Mutations in a nanobody designed against a carrier domain-containing protein

Target, a carrier domain-containing protein from the Microgenomates group (possibly one domain of it): MDQTAQSIYKRIAEIVSEVTGSELSDVTPSADLHEDLGMSEIEIAMLVSHIEDEFEILLPKREVKRMMNVFEPVRVANLVELVLEEV

Starting nanobody: QVQLQESGGGLVQAGGSLRLSCAASERTDSIYVMGWFRQAPGREREFLAQIFWSGGSTYYAESVKDRTTISRDNAKNTVYLEMNNLNADDTGIYFCAAYVRRYSSSRRRVNYWGQGTQVTVSS

A model of the two together, with the target as the first chain:
């Protein structure tokens, strides 16, 4: 992971930890938001809002909708790549 | 641990409707989401719809969204699927799925699947 991606990952991991109360060490790049981190619909909405504020971006609506599909994996690393594309 | 029992499958005429139900047999206050999938012979299992247990928000696969409805009855731990205007491509085994928080000490959810119910669409 390059230095920019690592910086984005660190900020996303902190946001996830804050939203969920999870230990920062549990928010690994491979962690799935639904199965591993147990994020609720409301917590995912909070996560999206905090990411958009932190990075001053708007995430594509189709990607936000995809994140709500619990049976489709969304890993922390996938969020990092999504943010990279928008910054 | 959690057992999911589908019902309502069988033979259906083309242009008709299917109405399936799936009950969770174990009492749990931690159902997060339930959903429906199907699998046609020789194909991969396909997502159809899901419903969040607490808020009732729904999400559908694009290919079926205009003729499909998912709903739930929280008191009965039961999810329902209605699909209209059936055709031969809708033939397959329909599976109920759930994510359940099994342990209060963990945020991790466990995924459970039903055994499936056969739906056959005839012309």
């Amino acid at each position: 992971m390059d230095q920019t991606a690592q910086s984005i990952y660190k900020r996303i991991a902190e946001i996830v930890s804050e939203v969920t109360g999870s230990e920062l060490s549990d928010v690994t790049p491979s962690a799935d938001l639904h199965e591993d981190l147990g994020m609720s619909e409301i917590e995912i909405a909070m996560l999206v809002s905090h990411i958009e504020d932190e990075f001053e971006i708007l995430l594509p609506k189709r990607e936000v909708k995809r994140m709500m599909n619990v049976f489709e994996p969304v890993r922390v690393a996938n969020l990092v790549e999504l943010v990279l594309e928008e910054v | 641990q959690v057992q999911l029992q589908e019902s309502g499958g069988g033979l259906v005429q083309a242009g008709g409707s299917l109405r399936l139900s799936c009950a969770a047999s174990e009492r749990t206050d931690s159902i997060y989401v339930m959903g429906w999938f199907r699998q046609a012979p020789g194909r991969e299992r396909e997502f159809l719809a899901q419903i969040f247990w607490s808020g009732g928000s729904t999400y559908y696969a694009e290919s079926v969204k205009d003729r499909t409805t998912i709903s739930r009855d929280n008191a009965k731990n039961t999810v329902y699927l209605e699909m209209n205007n059936l055709n031969a491509d809708d033939t397959g085994i329909y599976f109920c799925a759930a994510y359940v928080r099994r342990y209060s000490s963990s945020r991790r959810r466990v995924n459970y699947w039903g055994q499936g119910t056969q739906v056959t669409v005839s012309s």

The site comprised the target's helical residues Thr20, Glu41, Glu43, Lys65 and Met68, together with loop residues Ser22, His34 to Ser40, and Asn69 to Phe71. In the starting design, the binder's CDR1, CDR2, CDR3 and framework gathered around the target's hydrophobic Val70 and Phe71, while CDR3 arginines faced the acidic Glu35, Asp36 and Glu43. Residues are numbered sequentially along each chain, without an antibody numbering scheme. All structures and effects on binding were computed, and none was measured.

In trial 1, glycine in place of Tyr99 and lysine in place of Arg107 were together predicted to weaken binding. Tyr99 had rested against the target's Glu35, Val70 and Phe71. Arg107 had formed a salt bridge with Glu43 and hydrogen bonds to the target backbone at Thr20, Leu37 and Gly38. Glycine offers no side chain, and lysine has fewer hydrogen-bond donors, so either could have been responsible. The variant could not be placed reliably, and the starting nanobody remained the best design so far.

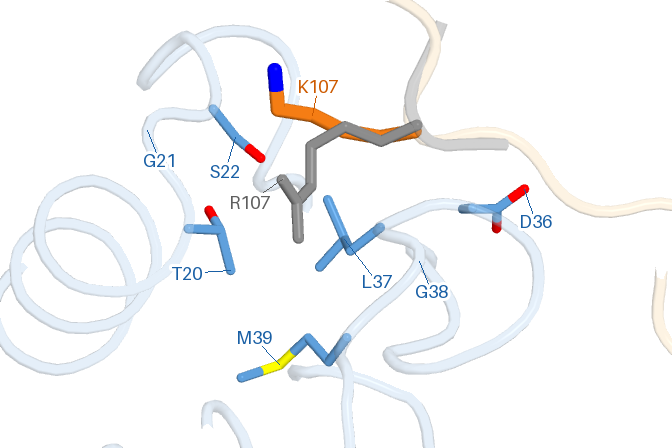
Lysine in place of Arg107 near the target's Thr20, Leu37 and Gly38, with the old side chain gray, the new one orange and target residues blue. Dashes in these pictures mark polar contacts in a single prediction; the description keeps to bonds found in a majority of the models.

Trial 2 put histidine in place of Arg109, which was predicted to weaken binding. The arginine had lain against the target's Gly38 and hydrogen-bonded to its backbone, while its own main chain bonded to that of Glu35. A rigid imidazole ring may fit poorly beside this loop, although no dependable complex emerged to show it.

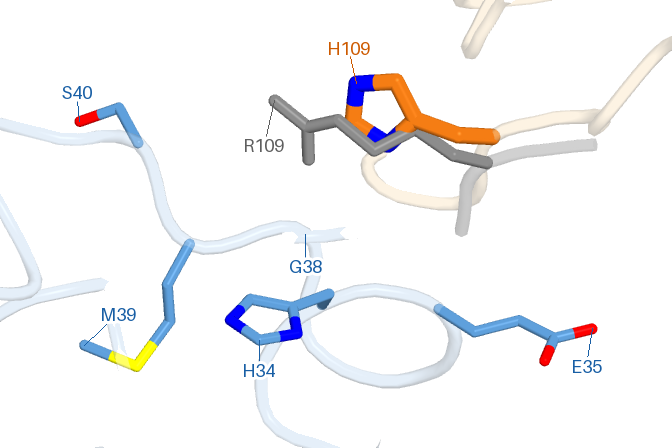
Histidine in place of Arg109 beside the target's Glu35 and Gly38.

Aspartate in place of Tyr59 with lysine in place of Arg109, in trial 3, was predicted to weaken binding. Tyr59 had leaned on the target's Lys65 and Met68, whose long side chains suit an aromatic face better than a small carboxylate. The binding mode was uncertain, and the two mutations could not be judged separately.

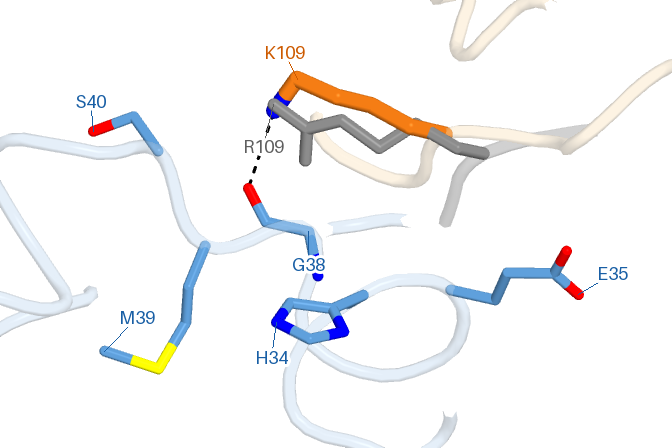
Lysine in place of Arg109 near the target's His34, Glu35 and Gly38.

For glutamate in place of the binder's Gly35, trial 4 predicted much weaker binding. The glycine had only grazed the target's Phe71. No credible placement was found, but glutamate would plausibly crowd that ring and bury a charge beside it.

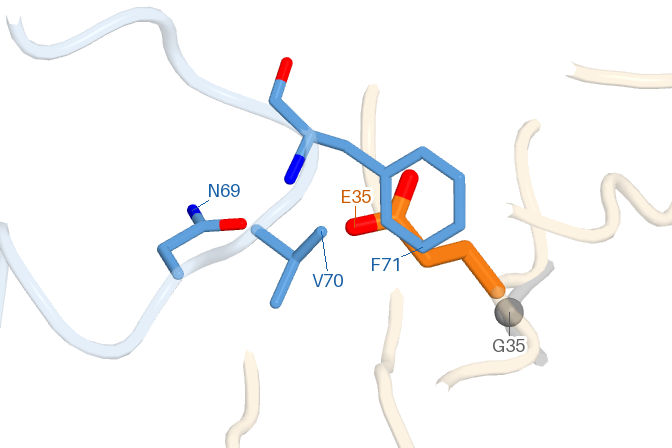
Glutamate in place of Gly35, laid onto the earlier design's pose, near the target's Val70 and Phe71.

Trial 5 combined tryptophan in place of Gln50 with tyrosine in place of Phe52 and was predicted to weaken binding. Gln50 had hydrogen-bonded to the target backbone at Met68 and Val70 and contacted Asn69 and Phe71, while Phe52 had touched Glu41 and Val70. A bulky indole is unlikely to reproduce the amide's bonds, though the unresolved complex left the contribution of either mutation open.

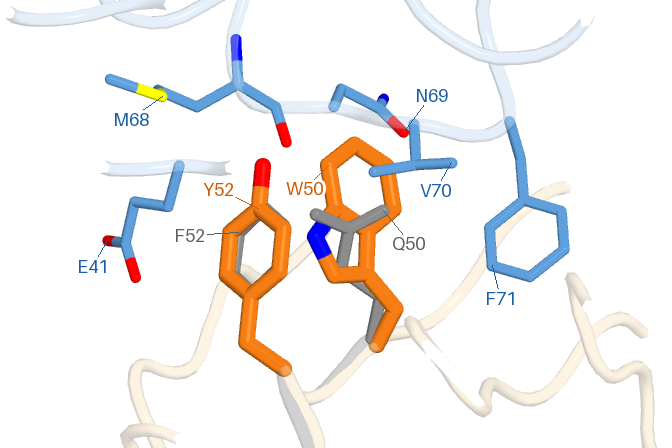
Tryptophan in place of Gln50 and tyrosine in place of Phe52, laid onto the earlier design's pose, near the target's Glu41 and Met68 to Phe71.

Lysine in place of Tyr59, tested alone in trial 6, was predicted to weaken binding greatly. It removed the ring from the target's Met68 and Lys65 and may have brought like charges together. The model gave no trustworthy arrangement. With trial 3, this suggested that an aromatic side chain suited the position better than either charge.

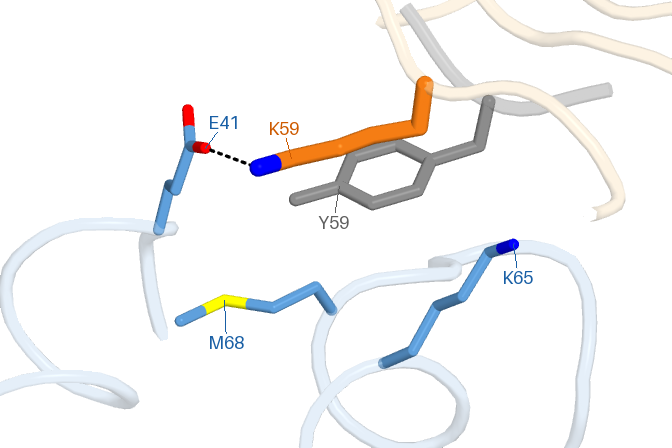
Lysine in place of Tyr59 near the target's Glu41, Lys65 and Met68.

In trial 7, tryptophan in place of Gln50 and lysine in place of Arg109 were predicted to weaken binding severely. Both original residues had hydrogen-bonded to the target backbone, on separate loops, so two attachments may have been disturbed at once. The new contacts could not be established.

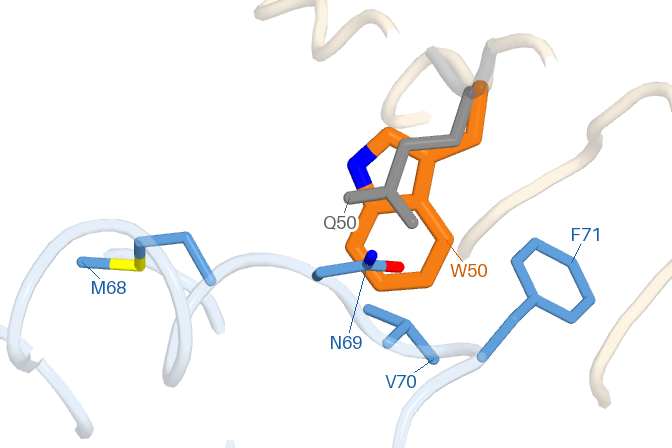
Tryptophan in place of Gln50, laid onto the earlier design's pose, beside the target's Met68 to Phe71.

Trial 8 introduced leucine in place of Ala97, and binding was predicted to weaken. The alanine's methyl group had already reached the target's Phe71. Although the variant's orientation was unclear, the result suggested little room for a larger side chain, even a hydrophobic one.

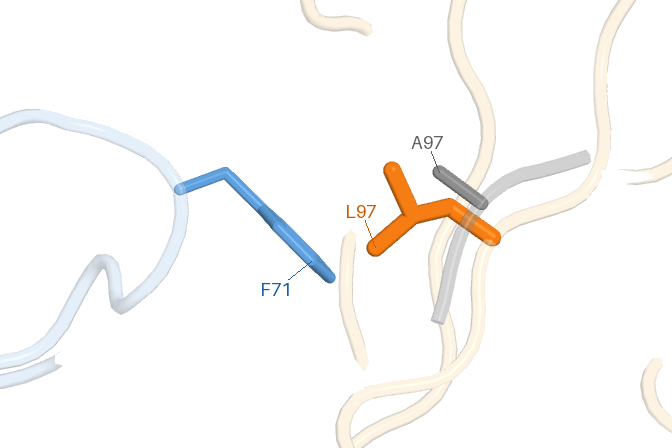
Leucine in place of Ala97 next to the target's Phe71.

Arginine in place of Phe52 and glycine in place of Tyr99 were predicted to weaken binding in trial 9. Both rings had contacted the target's Val70. Arginine might in principle pair with Glu41, but no well-defined complex was obtained, and the loss of nonpolar cover was a plausible cause.

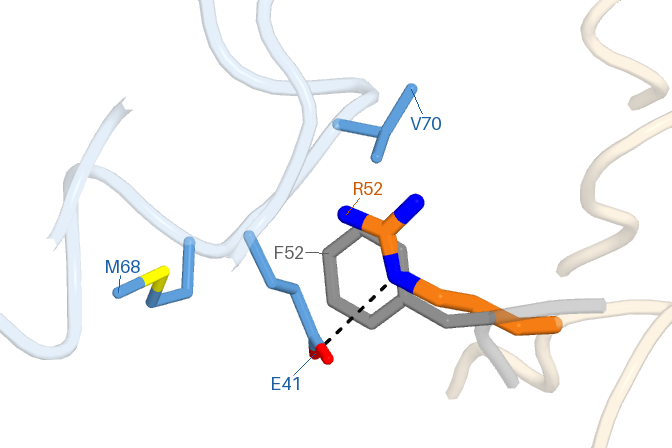
Arginine in place of Phe52 near the target's Glu41, Met68 and Val70.

Trial 10, phenylalanine in place of Tyr32, was also predicted to weaken binding. The tyrosine had touched the target's Ser40 and Val70 and hydrogen-bonded to the backbone of Met39. Keeping the ring without its hydroxyl probably sacrificed that bond, though the variant's position was undetermined. None of the mutations up to this point was kept.

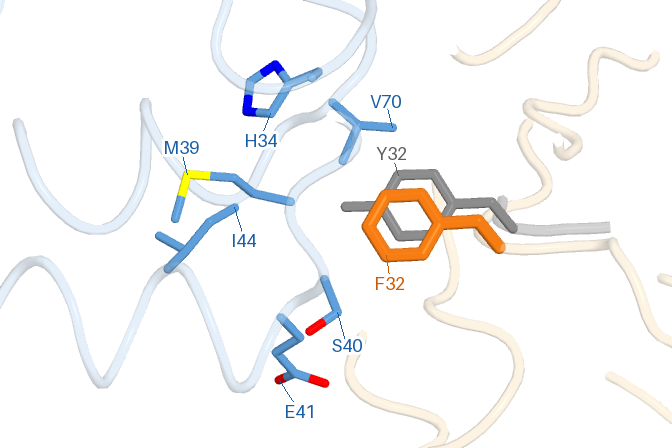
Phenylalanine in place of Tyr32 near the target's Met39, Ser40 and Val70.

Alanine in place of Val33, in trial 11, was predicted to strengthen binding. Valine had pressed against the target's Val70 and Phe71, whereas alanine only brushed them. The binder's Tyr32 lost its contacts, while Tyr99 gained contact with the target's His34 and hydrogen bonds to the backbone of His34 and Met39. The smaller side chain may have let the neighboring loops settle differently. This became the best design so far.

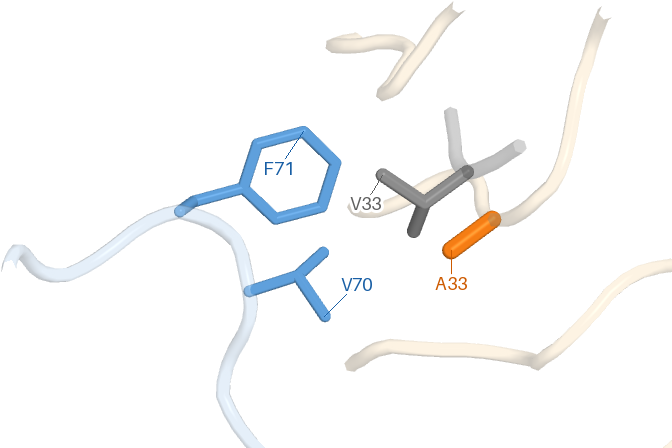
Alanine in place of Val33 beside the target's Val70 and Phe71.

On that background, trial 12 placed methionine at the position of Phe52 and was predicted to weaken binding markedly. The ring had spanned the target's Glu41, Met68 and Val70, but methionine reached only Glu41. The binder's Gln50 gained contact with Asn69, while hydrogen bonds from Tyr99 to Met39 and from the Asn111 backbone to Glu35 disappeared. A flexible chain apparently could not replace the flat ring, and Phe52 was retained.

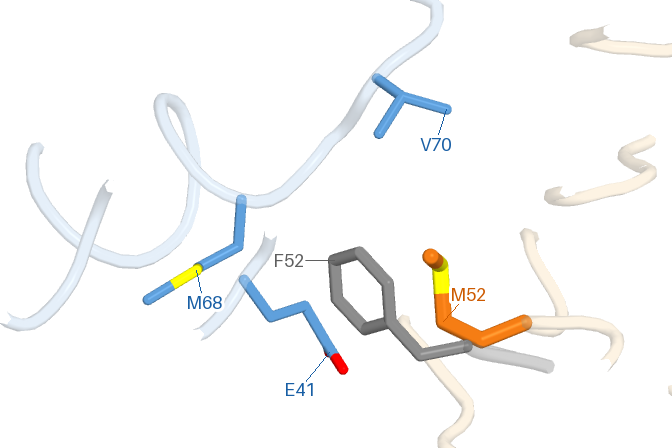
Methionine in place of Phe52 near the target's Glu41, Met68 and Val70.

Trial 13 paired asparagine in place of Tyr32 with leucine in place of Tyr99, and the pair was predicted to strengthen binding. Tyr32 had by then no stable contact, and asparagine only skimmed the target's Val70. Leucine preserved the nonpolar contacts with Val70 and Phe71 but gave up His34 and the tyrosine's hydrogen bonds. Elsewhere in the binder, Gln50 gained contact with Val70, the Tyr60 backbone bonded to the target's Lys65, and Asn111 lost its bonds to Glu35. These exchanges did not clearly explain the gain, nor could it be assigned to one mutation. Both were carried forward.

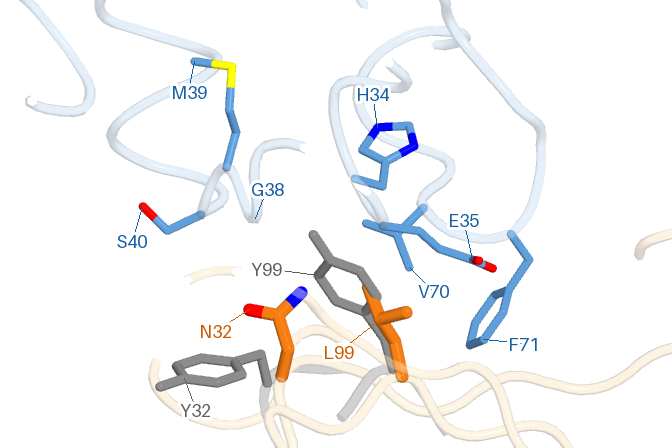
Leucine in place of Tyr99 and asparagine in place of Tyr32 near the target's His34, Met39, Val70 and Phe71.

Tyrosine in place of Ala97 with asparagine in place of Arg109, in trial 14, was predicted to weaken binding sharply. Crowding of the target's Phe71 would agree with the leucine result at position 97, but the arginine's contacts with Gly38 were also at stake. The complex was too uncertain to distinguish these, and neither mutation was kept.

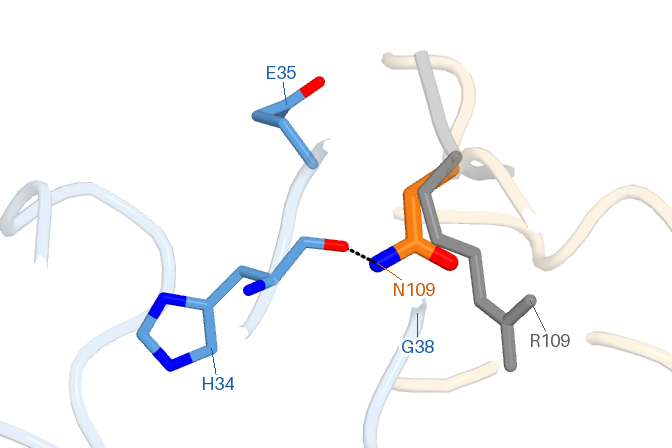
Asparagine in place of Arg109 near the target's His34, Glu35 and Gly38.

In trial 15, serine in place of Arg109 was predicted to strengthen binding. Serine kept the main-chain hydrogen bond with the target's Glu35 and relinquished Gly38. The binder's Asn32 now bonded to the Met39 backbone, Leu99 traded Phe71 for His34, and Phe47 lost contact with Asn69. A positive charge thus appeared dispensable here, and a very small residue may have allowed an adjustment that histidine did not, although histidine was tested on an earlier background. This variant became the best design so far.

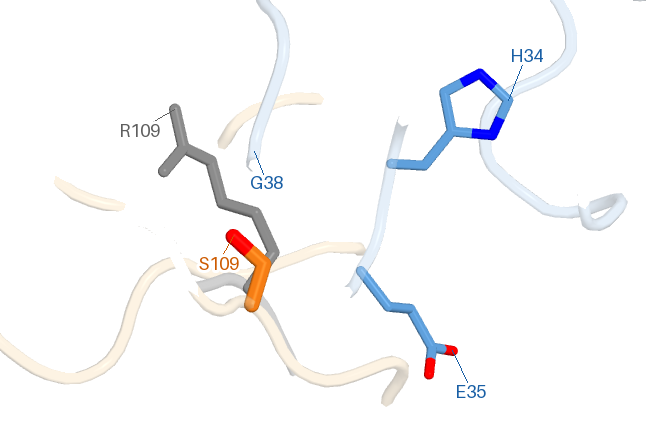
Serine in place of Arg109 near the target's His34, Glu35 and Gly38.

Threonine in place of Asn111, in trial 16, was predicted to strengthen binding further and was kept. Asparagine had by this stage contacted only the target's Phe71. Threonine maintained that contact and hydrogen-bonded to Glu35 through both its backbone and its side chain. Its methyl and hydroxyl groups plausibly suited a position between an aromatic ring and a carboxylate.

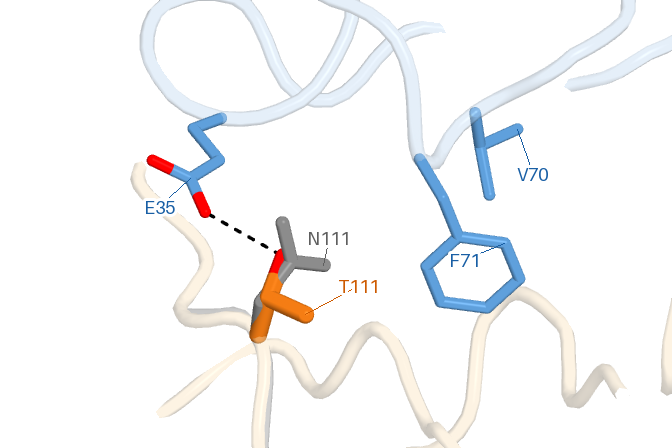
Threonine in place of Asn111 near the target's Glu35, Val70 and Phe71.

The best design overall carried Asn32, Ala33, Leu99, Ser109 and Thr111. It had a confidently modelled interface and was predicted to bind far more strongly than the starting nanobody.

Final sequence: QVQLQESGGGLVQAGGSLRLSCAASERTDSINAMGWFRQAPGREREFLAQIFWSGGSTYYAESVKDRTTISRDNAKNTVYLEMNNLNADDTGIYFCAALVRRYSSSRRSVTYWGQGTQVTVSS

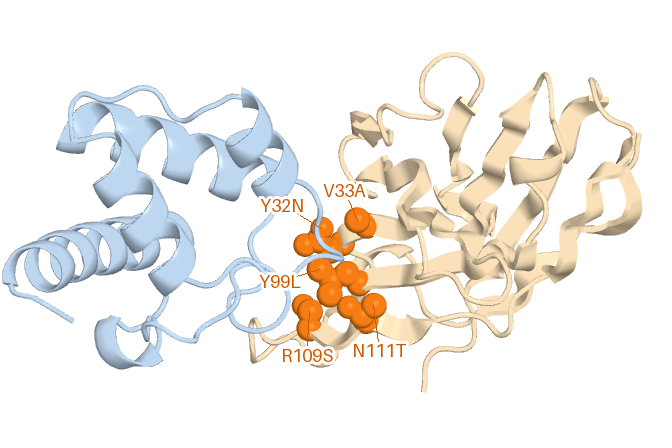
The whole final complex, with the target pale blue, the binder pale orange and side chains that differ from the start shown as orange spheres.

Overall, the predictions favored a close but uncrowded fit around the target's Val70 and Phe71, with small residues at binder positions 33, 35 and 97 beside Phe37 and the hydrophobic Leu99. They favored aromatic rings at 52 and 59 over the target's Met68, and retained Gln50 for its bonds to the target backbone. Along the target's Glu35 to Met39, they favored compact polar residues: Ser109, Thr111 and, as part of a pair, Asn32. The binder's Arg107, Arg108 and Glu62 kept salt bridges to Glu43, Asp36 and Lys65, respectively, though none was tested alone. The changes to avoid, by these predictions, were bulk or charge beside Phe71, loss of the rings at 52 or 59, histidine at 109 and, less certainly, tryptophan at 50 or glycine at 99.